# Shaping a minibinder for a bacterial four-helix bundle

A tryptophan, the only one in its sequence, stands among the tyrosines and lysines at the site considered here. The target was a four-helix bundle protein from Echinicola jeungdonensis, possibly one domain of a longer chain, and its partner was a 90-residue minibinder.

Target sequence: MNTFKTQYYIDLKVWKRSIFLAKDIYVLTANFPNEERFGLTSQLGRASVSIAEGAERRSVKDLKRFLDISYRSLCELENQLCLSNLSKLIGKEKFQSLEIEINEIQKMSYALMNSIKTEK

Starting binder: MSRKESLKFFKGMMLAGISLIEVELPLKPKDPTAEKINKDMREALEELDDDPDESLKKLRKLFKKFKKKFGNDPDYQEAIKSIEEAFKLV

Backbone model:
């Protein structure tokens, strides 16, 4: 059994999905009305770019830092998406699909964090 | 989306696709062609920050070659999709 390859595969999936999520949200916020951009759009945009930048390959130590930053950024992103939906900037269906993806990435990140502890 | 931001997301999505291919290579019969194309794509991607137009030109050629030979391999479809989506940004 190759536990390192399993962890690397899970890490790669988390990273890929995080990058795609960040790109989708960045594109979404670019279409918001101008009067909404400096508040909510700016926060969504920064969180999305932060996730993408945090996904660069690093040591195991950096991976744990990335997972922690990503988890916190995803929580904030979910809150901001909820506000965007309540403000009618995004529809219910789009919000729900993004929320599902955020939750899936969070579950994979948690499993990966536990896997790293076991590998010590 | 600015060009700088598009290239950042492109790099991330390309690297994800290249890494997905790397994970599959040892799980399949040895194929020196797949290994070399993927290695060449990684090297071309390292040039992206210094010479983005030349890097993109190389990457398009390498990916076209990869798809021609391996485009129907179910094990590479996730990687191919990632790379295809990346090229939509540039």
């Amino acid at each position: 059994m190759n536990t390192f390859k399993t962890q690397y595969y899970i890490d790669l999936k988390v990273w890929k999905r995080s990058i795609f999520l960040a790109k989708d949200i960045y594109v979404l916020t670019a279409n918001f009305p101008n009067e909404e951009r400096f508040g909510l759009t700016s926060q969504l945009g920064r969180a999305s770019v932060s996730i993408a930048e945090g996904a660069e390959r690093r040591s195991v130590k950096d991976l744990k830092r990335f997972l922690d930053i990503s988890y916190r950024s995803l929580c904030e992103l979910e809150n901001q998406l909820c506000l965007s939906n309540l403000s009618k900037l995004i529809g219910k269906e789009k919000f729900q699909s993004l929320e599902i993806e955020i939750n899936e990435i969070q579950k994979m990140s948690y499993a990966l964090m536990n896997s790293i502890k076991t590998e010590k | 989306m600015s060009r700088k931001e598009s290239l950042k997301f492109f790099k991330g999505m390309m690297l994800a696709g290249i890494s997905l291919i790397e994970v599959e290579l040892p799980l399949k019969p040895k194929d020196p062609t797949a290994e070399k194309i993927n290695k060449d794509m990684r090297e071309a991607l390292e040039e992206l920050d210094d010479d983005p137009d030349e890097s993109l030109k190389k990457l398009r050629k390498l990916f076209k070659k990869f798809k021609k030979k391996f485009g129907n391999d179910p094990d590479y479809q996730e990687a191919i999709k990632s790379i295809e989506e990346a090229f939509k940004l540039v």

Every structure and binding effect below was computed, and none should be taken as an experimental finding. All mutations were made in the binder, and each mutant was built on and compared with the incumbent, the best design up to that point. The starting binder had no reliably modelled binding mode.

## 1. Positions 12, 15 and 26

It would seem from the predictions that G to I at position 12, L to G at 15 and P to S at 26, all in the binder's first helix, left affinity lower. Neither parent nor mutant settled into a credible complex, so contacts could not explain the decline. The starting design remained the incumbent.

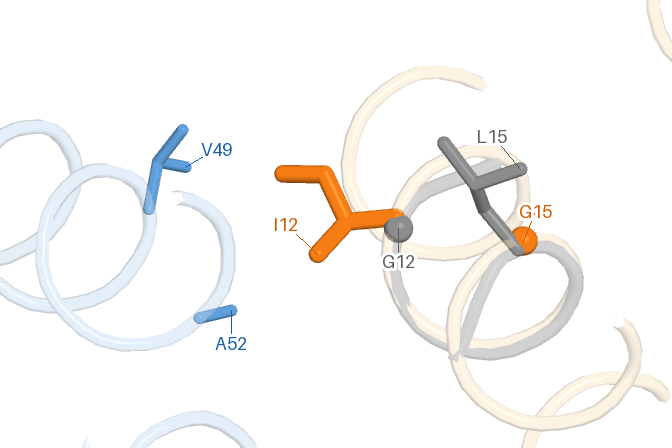
G to I at 12 and L to G at 15 near target V49 and A52, with the old binder laid onto the new pose, old side chains gray, new ones orange and target residues blue. Each close-up shows one of several predicted models, with close polar atoms joined by dashes; the text goes by what most predictions agree on, which may be fewer bonds.

## 2. Position 12

G to A at position 12 was predicted to be an affinity-enhancing change. A defined complex emerged, with the new methyl group against target I19. Alanine also favors a helix more than glycine does, so it may have both steadied the first helix and filled a small hydrophobic space. This mutant became the incumbent.

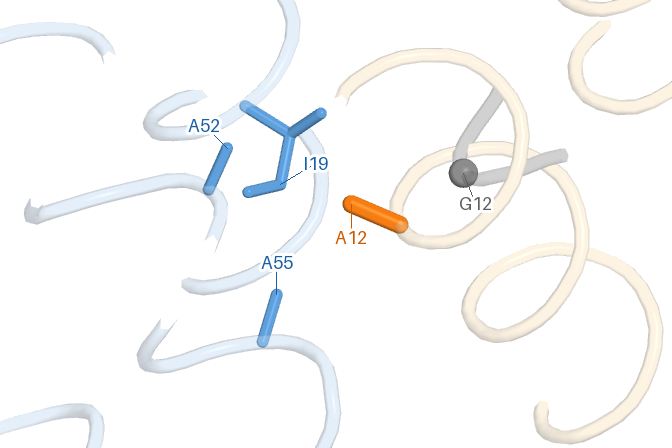
G to A at 12, with target I19, A52 and A55.

## 3. Positions 16 and 26

The modelled affinity conferred by A to V at position 16 and P to D at 26 roughly equalled the incumbent's. The alanine had grazed target W15, whereas valine rested against target K16. The aspartate just reached target K5, where proline had made no lasting contact. These modest additions brought no net benefit, and neither was kept.

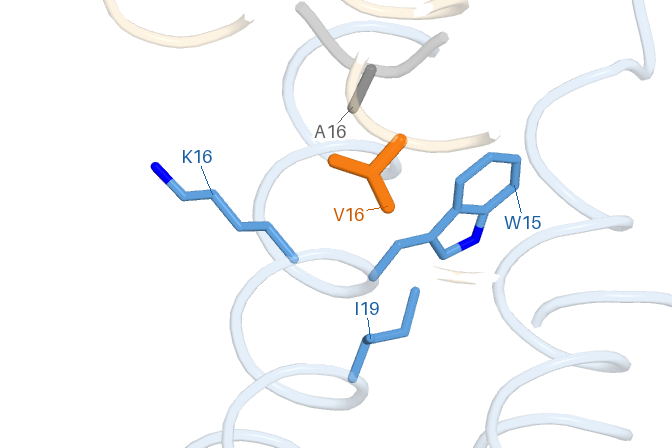
A to V at 16, with target W15, K16 and I19.

## 4. Positions 20 and 27

Introducing L to A at position 20 and L to F at 27 was expected to make binding little different. Shortening residue 20 loosened its hold on target Y9 and L12, while the phenylalanine kept contact with target K5 and added N2. Elsewhere, binder E24 met target Y9 and binder S82 hydrogen-bonded to target K16, but binder S19 left target L12. Gains and losses may have cancelled, and the incumbent stood.

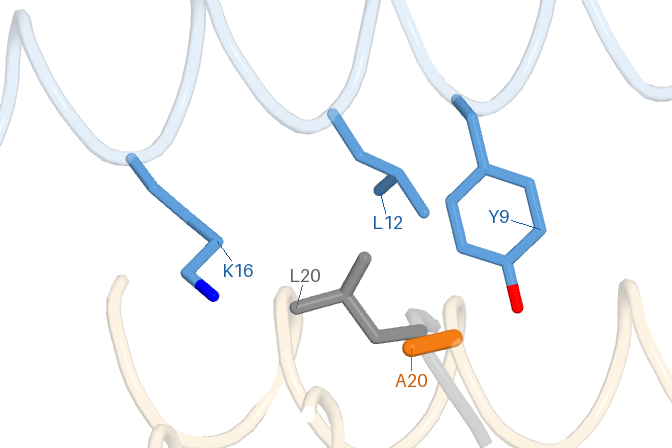
L to A at 20, with target Y9, L12 and K16.

## 5. Positions 16, 19 and 89

A to V at position 16, S to Q at 19 and L to V at 89 appeared to leave predicted affinity higher. Valine 16 again lay against target K16. Residue 19 kept its contact with target L12, as did residue 89, in the fourth helix, with target K23, while binder L15 lost its packing against target W15. The larger side chains at 16 and 19 may have filled the interface better, although the same valine had brought no gain in mutant 3 and no single mutation could be credited. All three were carried forward.

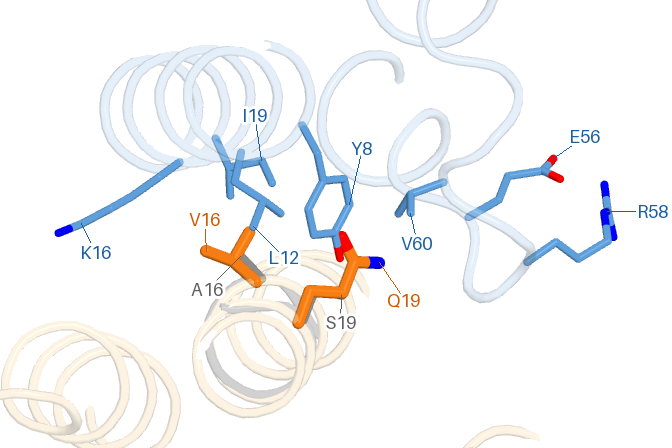
S to Q at 19 and A to V at 16, with target Y8, L12, K16, I19 and R58.

## 6. Positions 13, 23 and 49

In the modelled complex, M to I at position 13, V to L at 23 and D to N at 49 were together about affinity-neutral. Isoleucine added target I19 to the methionine's contact with target F20. Leucine spread across target K5, Y8 and Y9 but gave up the valine's backbone hydrogen bond to K5. Residue 49, in the second helix, stayed clear of the target. Broader contact did not amount to an advantage, and the incumbent was retained.

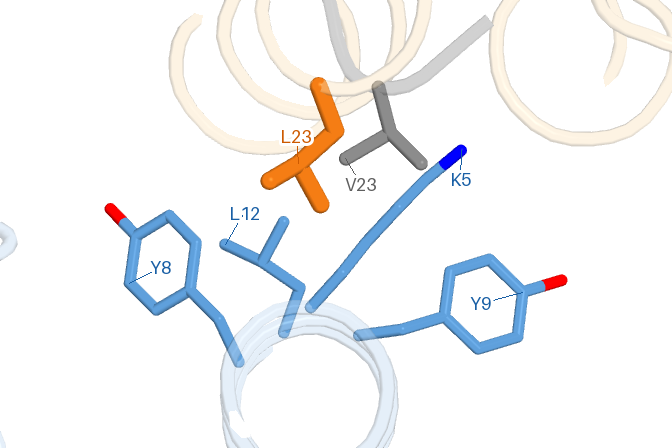
V to L at 23, with target K5, Y8, Y9 and L12.

## 7. Position 16

The predicted affinity conferred by W in place of V at position 16 trailed the incumbent's by a wide margin. Valine had fitted against target K16, but with tryptophan no dependable pose remained. Since alanine and valine had both been accommodated, the indole was probably too bulky for this spot. The valine stayed.

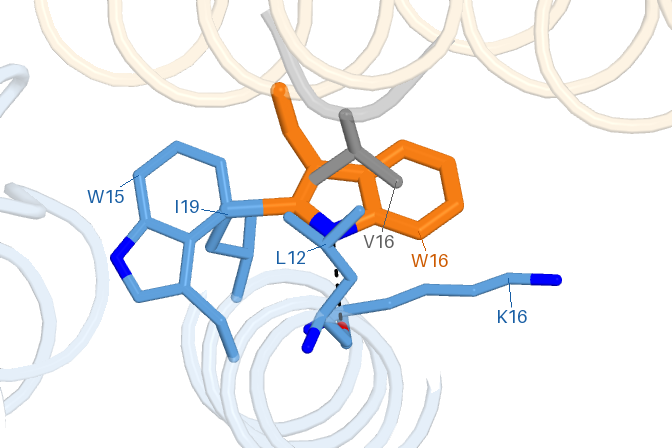
V to W at 16, with target L12, W15, K16 and I19.

## 8. Positions 16, 19 and 78

V to A at position 16, Q to S at 19 and E to D at 78 were expected to make binding much weaker. The complex lost definition, and the mutant was discarded. In the incumbent, binder E78 hydrogen-bonded to target Y9 and formed a salt bridge with target K16, partners that the shorter aspartate might not reach. The other two mutations also trimmed side chains lying against target K16 and L12, so the cause was not isolated.

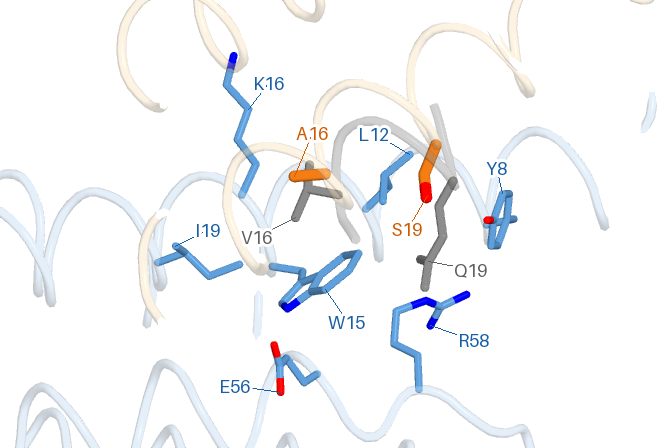
Q to S at 19 and V to A at 16, with target Y8, L12, W15 and K16.

## 9. Positions 15 and 20

L to N at position 15 and L to M at 20 seemed to leave computed affinity lower. Residue 15 stayed peripheral, brushing target W15 and E56 instead of A55 and E56. Methionine 20 lay on target K16, whereas leucine had covered target L12. Losing that hydrophobic pairing, or the leucine at 15, may have outweighed a new hydrogen bond from binder Q19 to target Y8. Both leucines were kept.

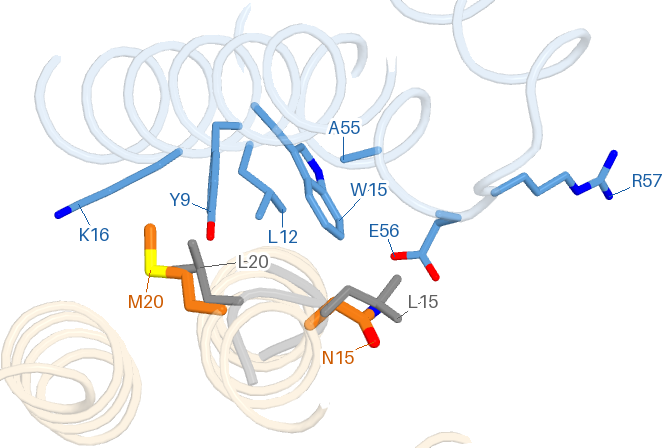
L to M at 20 and L to N at 15, with target L12, W15, K16, A55 and E56.

## 10. Position 19

Q to D at position 19 was predicted to be an essentially affinity-neutral change. Aspartate preserved the contact with target L12, packed against and hydrogen-bonded to target Y8, and formed a salt bridge with target R58. The cost of stripping water from a carboxylate may have offset these additions. Glutamine remained in the incumbent.

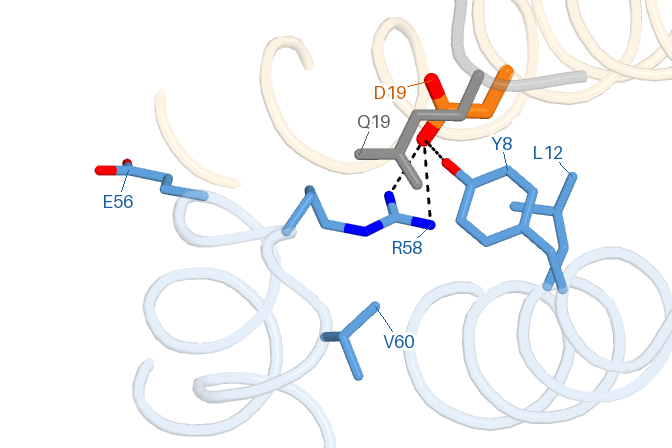
Q to D at 19, with target Y8, L12 and R58.

## 11. Positions 1, 8 and 13

The computed affinity conferred by M to D at position 1, K to R at 8 and M to R at 13 fell far short of the incumbent's. No trustworthy pose survived, and the mutant was dropped. Binder M1 and M13 had rested on target Y26 and F20, and binder K8 had formed a salt bridge with target E53. Arginine conserved the charge at 8, so placing charges where methionines had covered aromatic rings was the likelier, though unproven, cause.

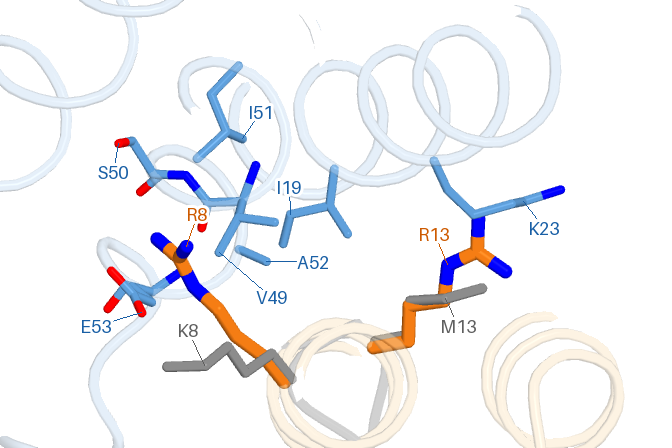
M to R at 13 and K to R at 8, with the mutant laid onto the earlier design's pose near target I19, K23, V49 and E53.

## 12. Positions 5 and 82

Adding E to P at position 5 and S to I at 82 was expected to make binding tighter. Proline, often tolerated near the start of a helix, stayed against target Y26 without the glutamate's hydrogen bond. Serine 82 had only skimmed target F20, whereas isoleucine settled against target K16, which lost its packing with binder V16 and its salt bridge with binder E78. Binder M1 and M13 also gained contact with target K23 and I19, respectively. Better nonpolar coverage plausibly outweighed the lost polar bonds, and the pair entered the incumbent together.

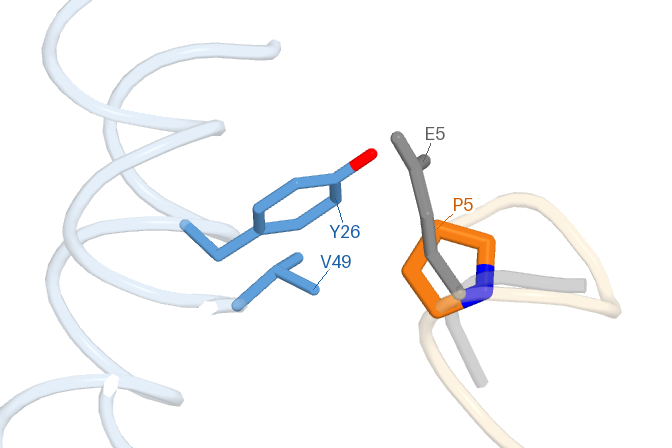
E to P at 5, with target Y26 and V49.

## 13. Positions 19, 49 and 85

Q to V at position 19, D to R at 49 and E to N at 85 apparently left predicted affinity far lower. The binding mode became uncertain, and none was adopted. Valine could not reproduce the hydrogen bond that binder Q19 now made to target R58, and asparagine offered less reach than binder E85 for covering target F20. Removing the like-charge encounter between binder D49 and target E56 did not rescue the combination.

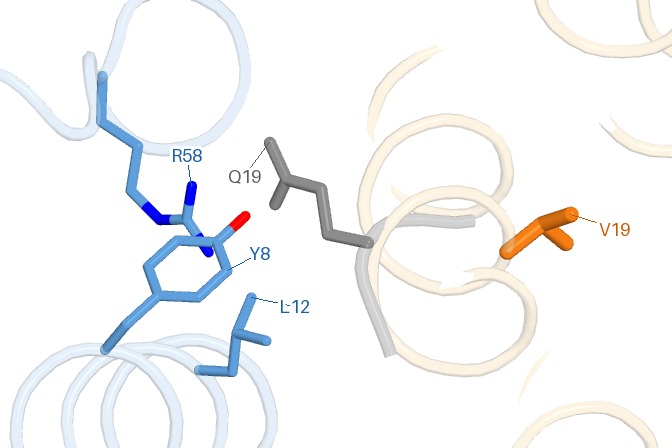
Q to V at 19, with the mutant laid onto the earlier design's pose near target Y8, L12 and R58.

## 14. Positions 12, 16 and 19

A to G at position 12, V to A at 16 and Q to S at 19, all reversions to the starting sequence, were modelled as strongly affinity-reducing. Alanine 12 had nestled against target I19 and A52, but glycine scarcely met I19. Residue 16 lost its light contacts, serine 19 only grazed target L12 and made no bond to target R58, and the salt bridge from binder K11 to target E56 disappeared. The shrunken side chains probably left the middle of the interface underfilled. The incumbent held.

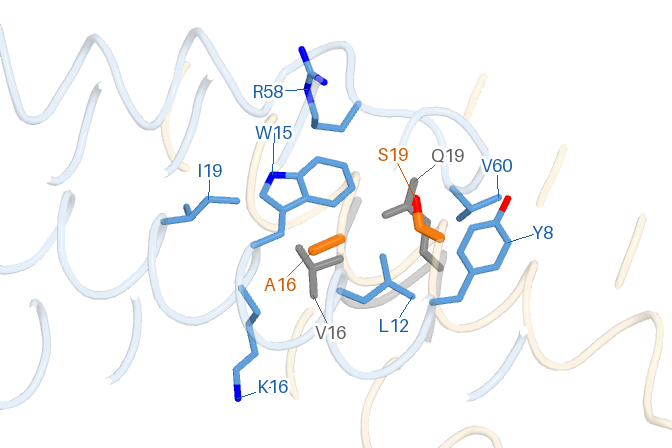
Q to S at 19 and V to A at 16, with target L12, W15, K16, I19 and R58.

## 15. Positions 1 and 11

The expected affinity conferred by M to T at position 1 and K to H at 11 lagged far behind the incumbent's. The terminal methionine had lain across target K23 and Y26, whereas threonine found no stable partner. Histidine, shorter than lysine and mostly uncharged, lost the salt bridge to target E56. New contacts from binder V16 and Q19 to target W15 evidently did not compensate, and both mutations were rejected.

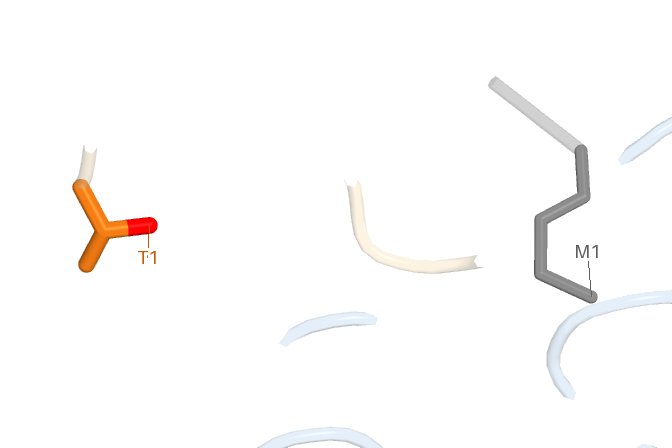
M to T at 1, with the old binder laid onto the new pose and no target residue near enough to be drawn.

## 16. Positions 6, 26 and 81

S to A at position 6, P to D at 26 and K to E at 81 were predicted to make binding tighter. Aspartate 26 formed a salt bridge with target K5, which it had merely brushed in mutant 3. Binder L27 reached target M1, binder V16 regained target K16, and binder E78 paired with target K13. Residues 6 and 81 made no persistent target contact, but could have helped through helix stability or a more negative charge facing the target's lysines. The three were adopted together, their separate contributions unresolved.

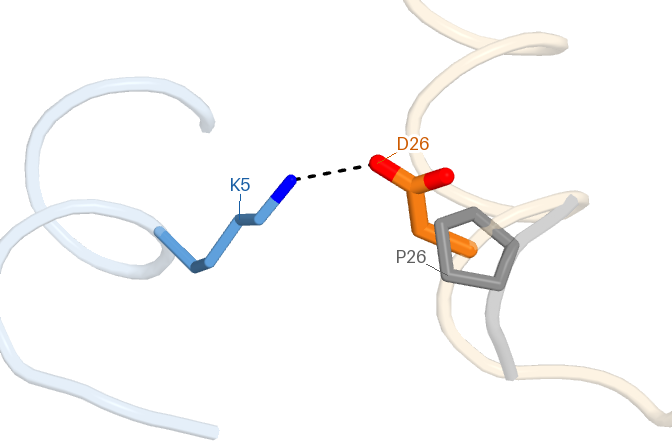
P to D at 26, with target K5.

## The resulting design

Mutant 16 was the best overall, with a confidently modelled interface and predicted binding far better than at the start. It carried the mutations of mutants 2, 5, 12 and 16.

Final binder: MSRKPALKFFKAMMLVGIQLIEVELDLKPKDPTAEKINKDMREALEELDDDPDESLKKLRKLFKKFKKKFGNDPDYQEAIEIIEEAFKVV

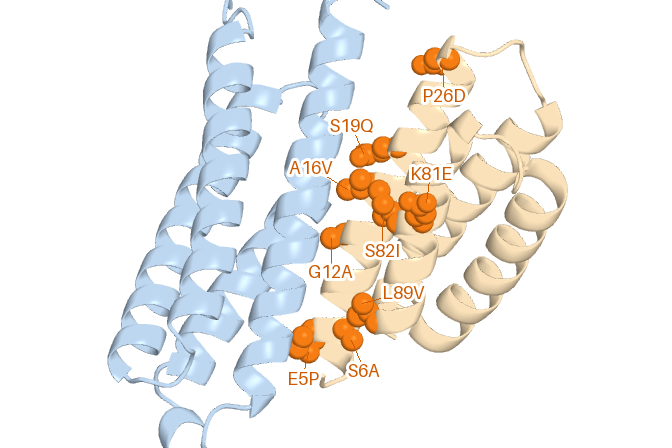
The whole final complex, with the target pale blue, the binder pale orange and side chains that differ from the start as orange spheres.

## What the target asks of a binder

The predictions favored a largely nonpolar face on the binder's first helix. Binder F9, never varied, lay among target A22, K23, Y26, S48, V49 and A52. Position 12 preferred alanine to glycine against target I19 and A52, and position 16 accepted valine but not tryptophan. Binder M1 and P5 covered target Y26, binder M13 covered target I19 and F20, and binder L20 and V23 met target Y8, Y9 and L12. From the fourth helix, I82, E85 and V89 lay along target K16, F20 and K23.

Around this core, the favored design offered complementary charges: lysines at 8 and 11 facing target E53 and E56, aspartate at 26 for target K5, and glutamate at 78 for target Y9 and K13. Position 19 suited a polar side chain able to reach target R58, with glutamine and aspartate faring alike.

The clearest thing to avoid was great bulk at 16. Combinations that shrank residues 16 and 19, or replaced the methionine at 1 with a polar or charged residue, also fared badly in the predictions, and extra contacts alone did not guarantee a gain.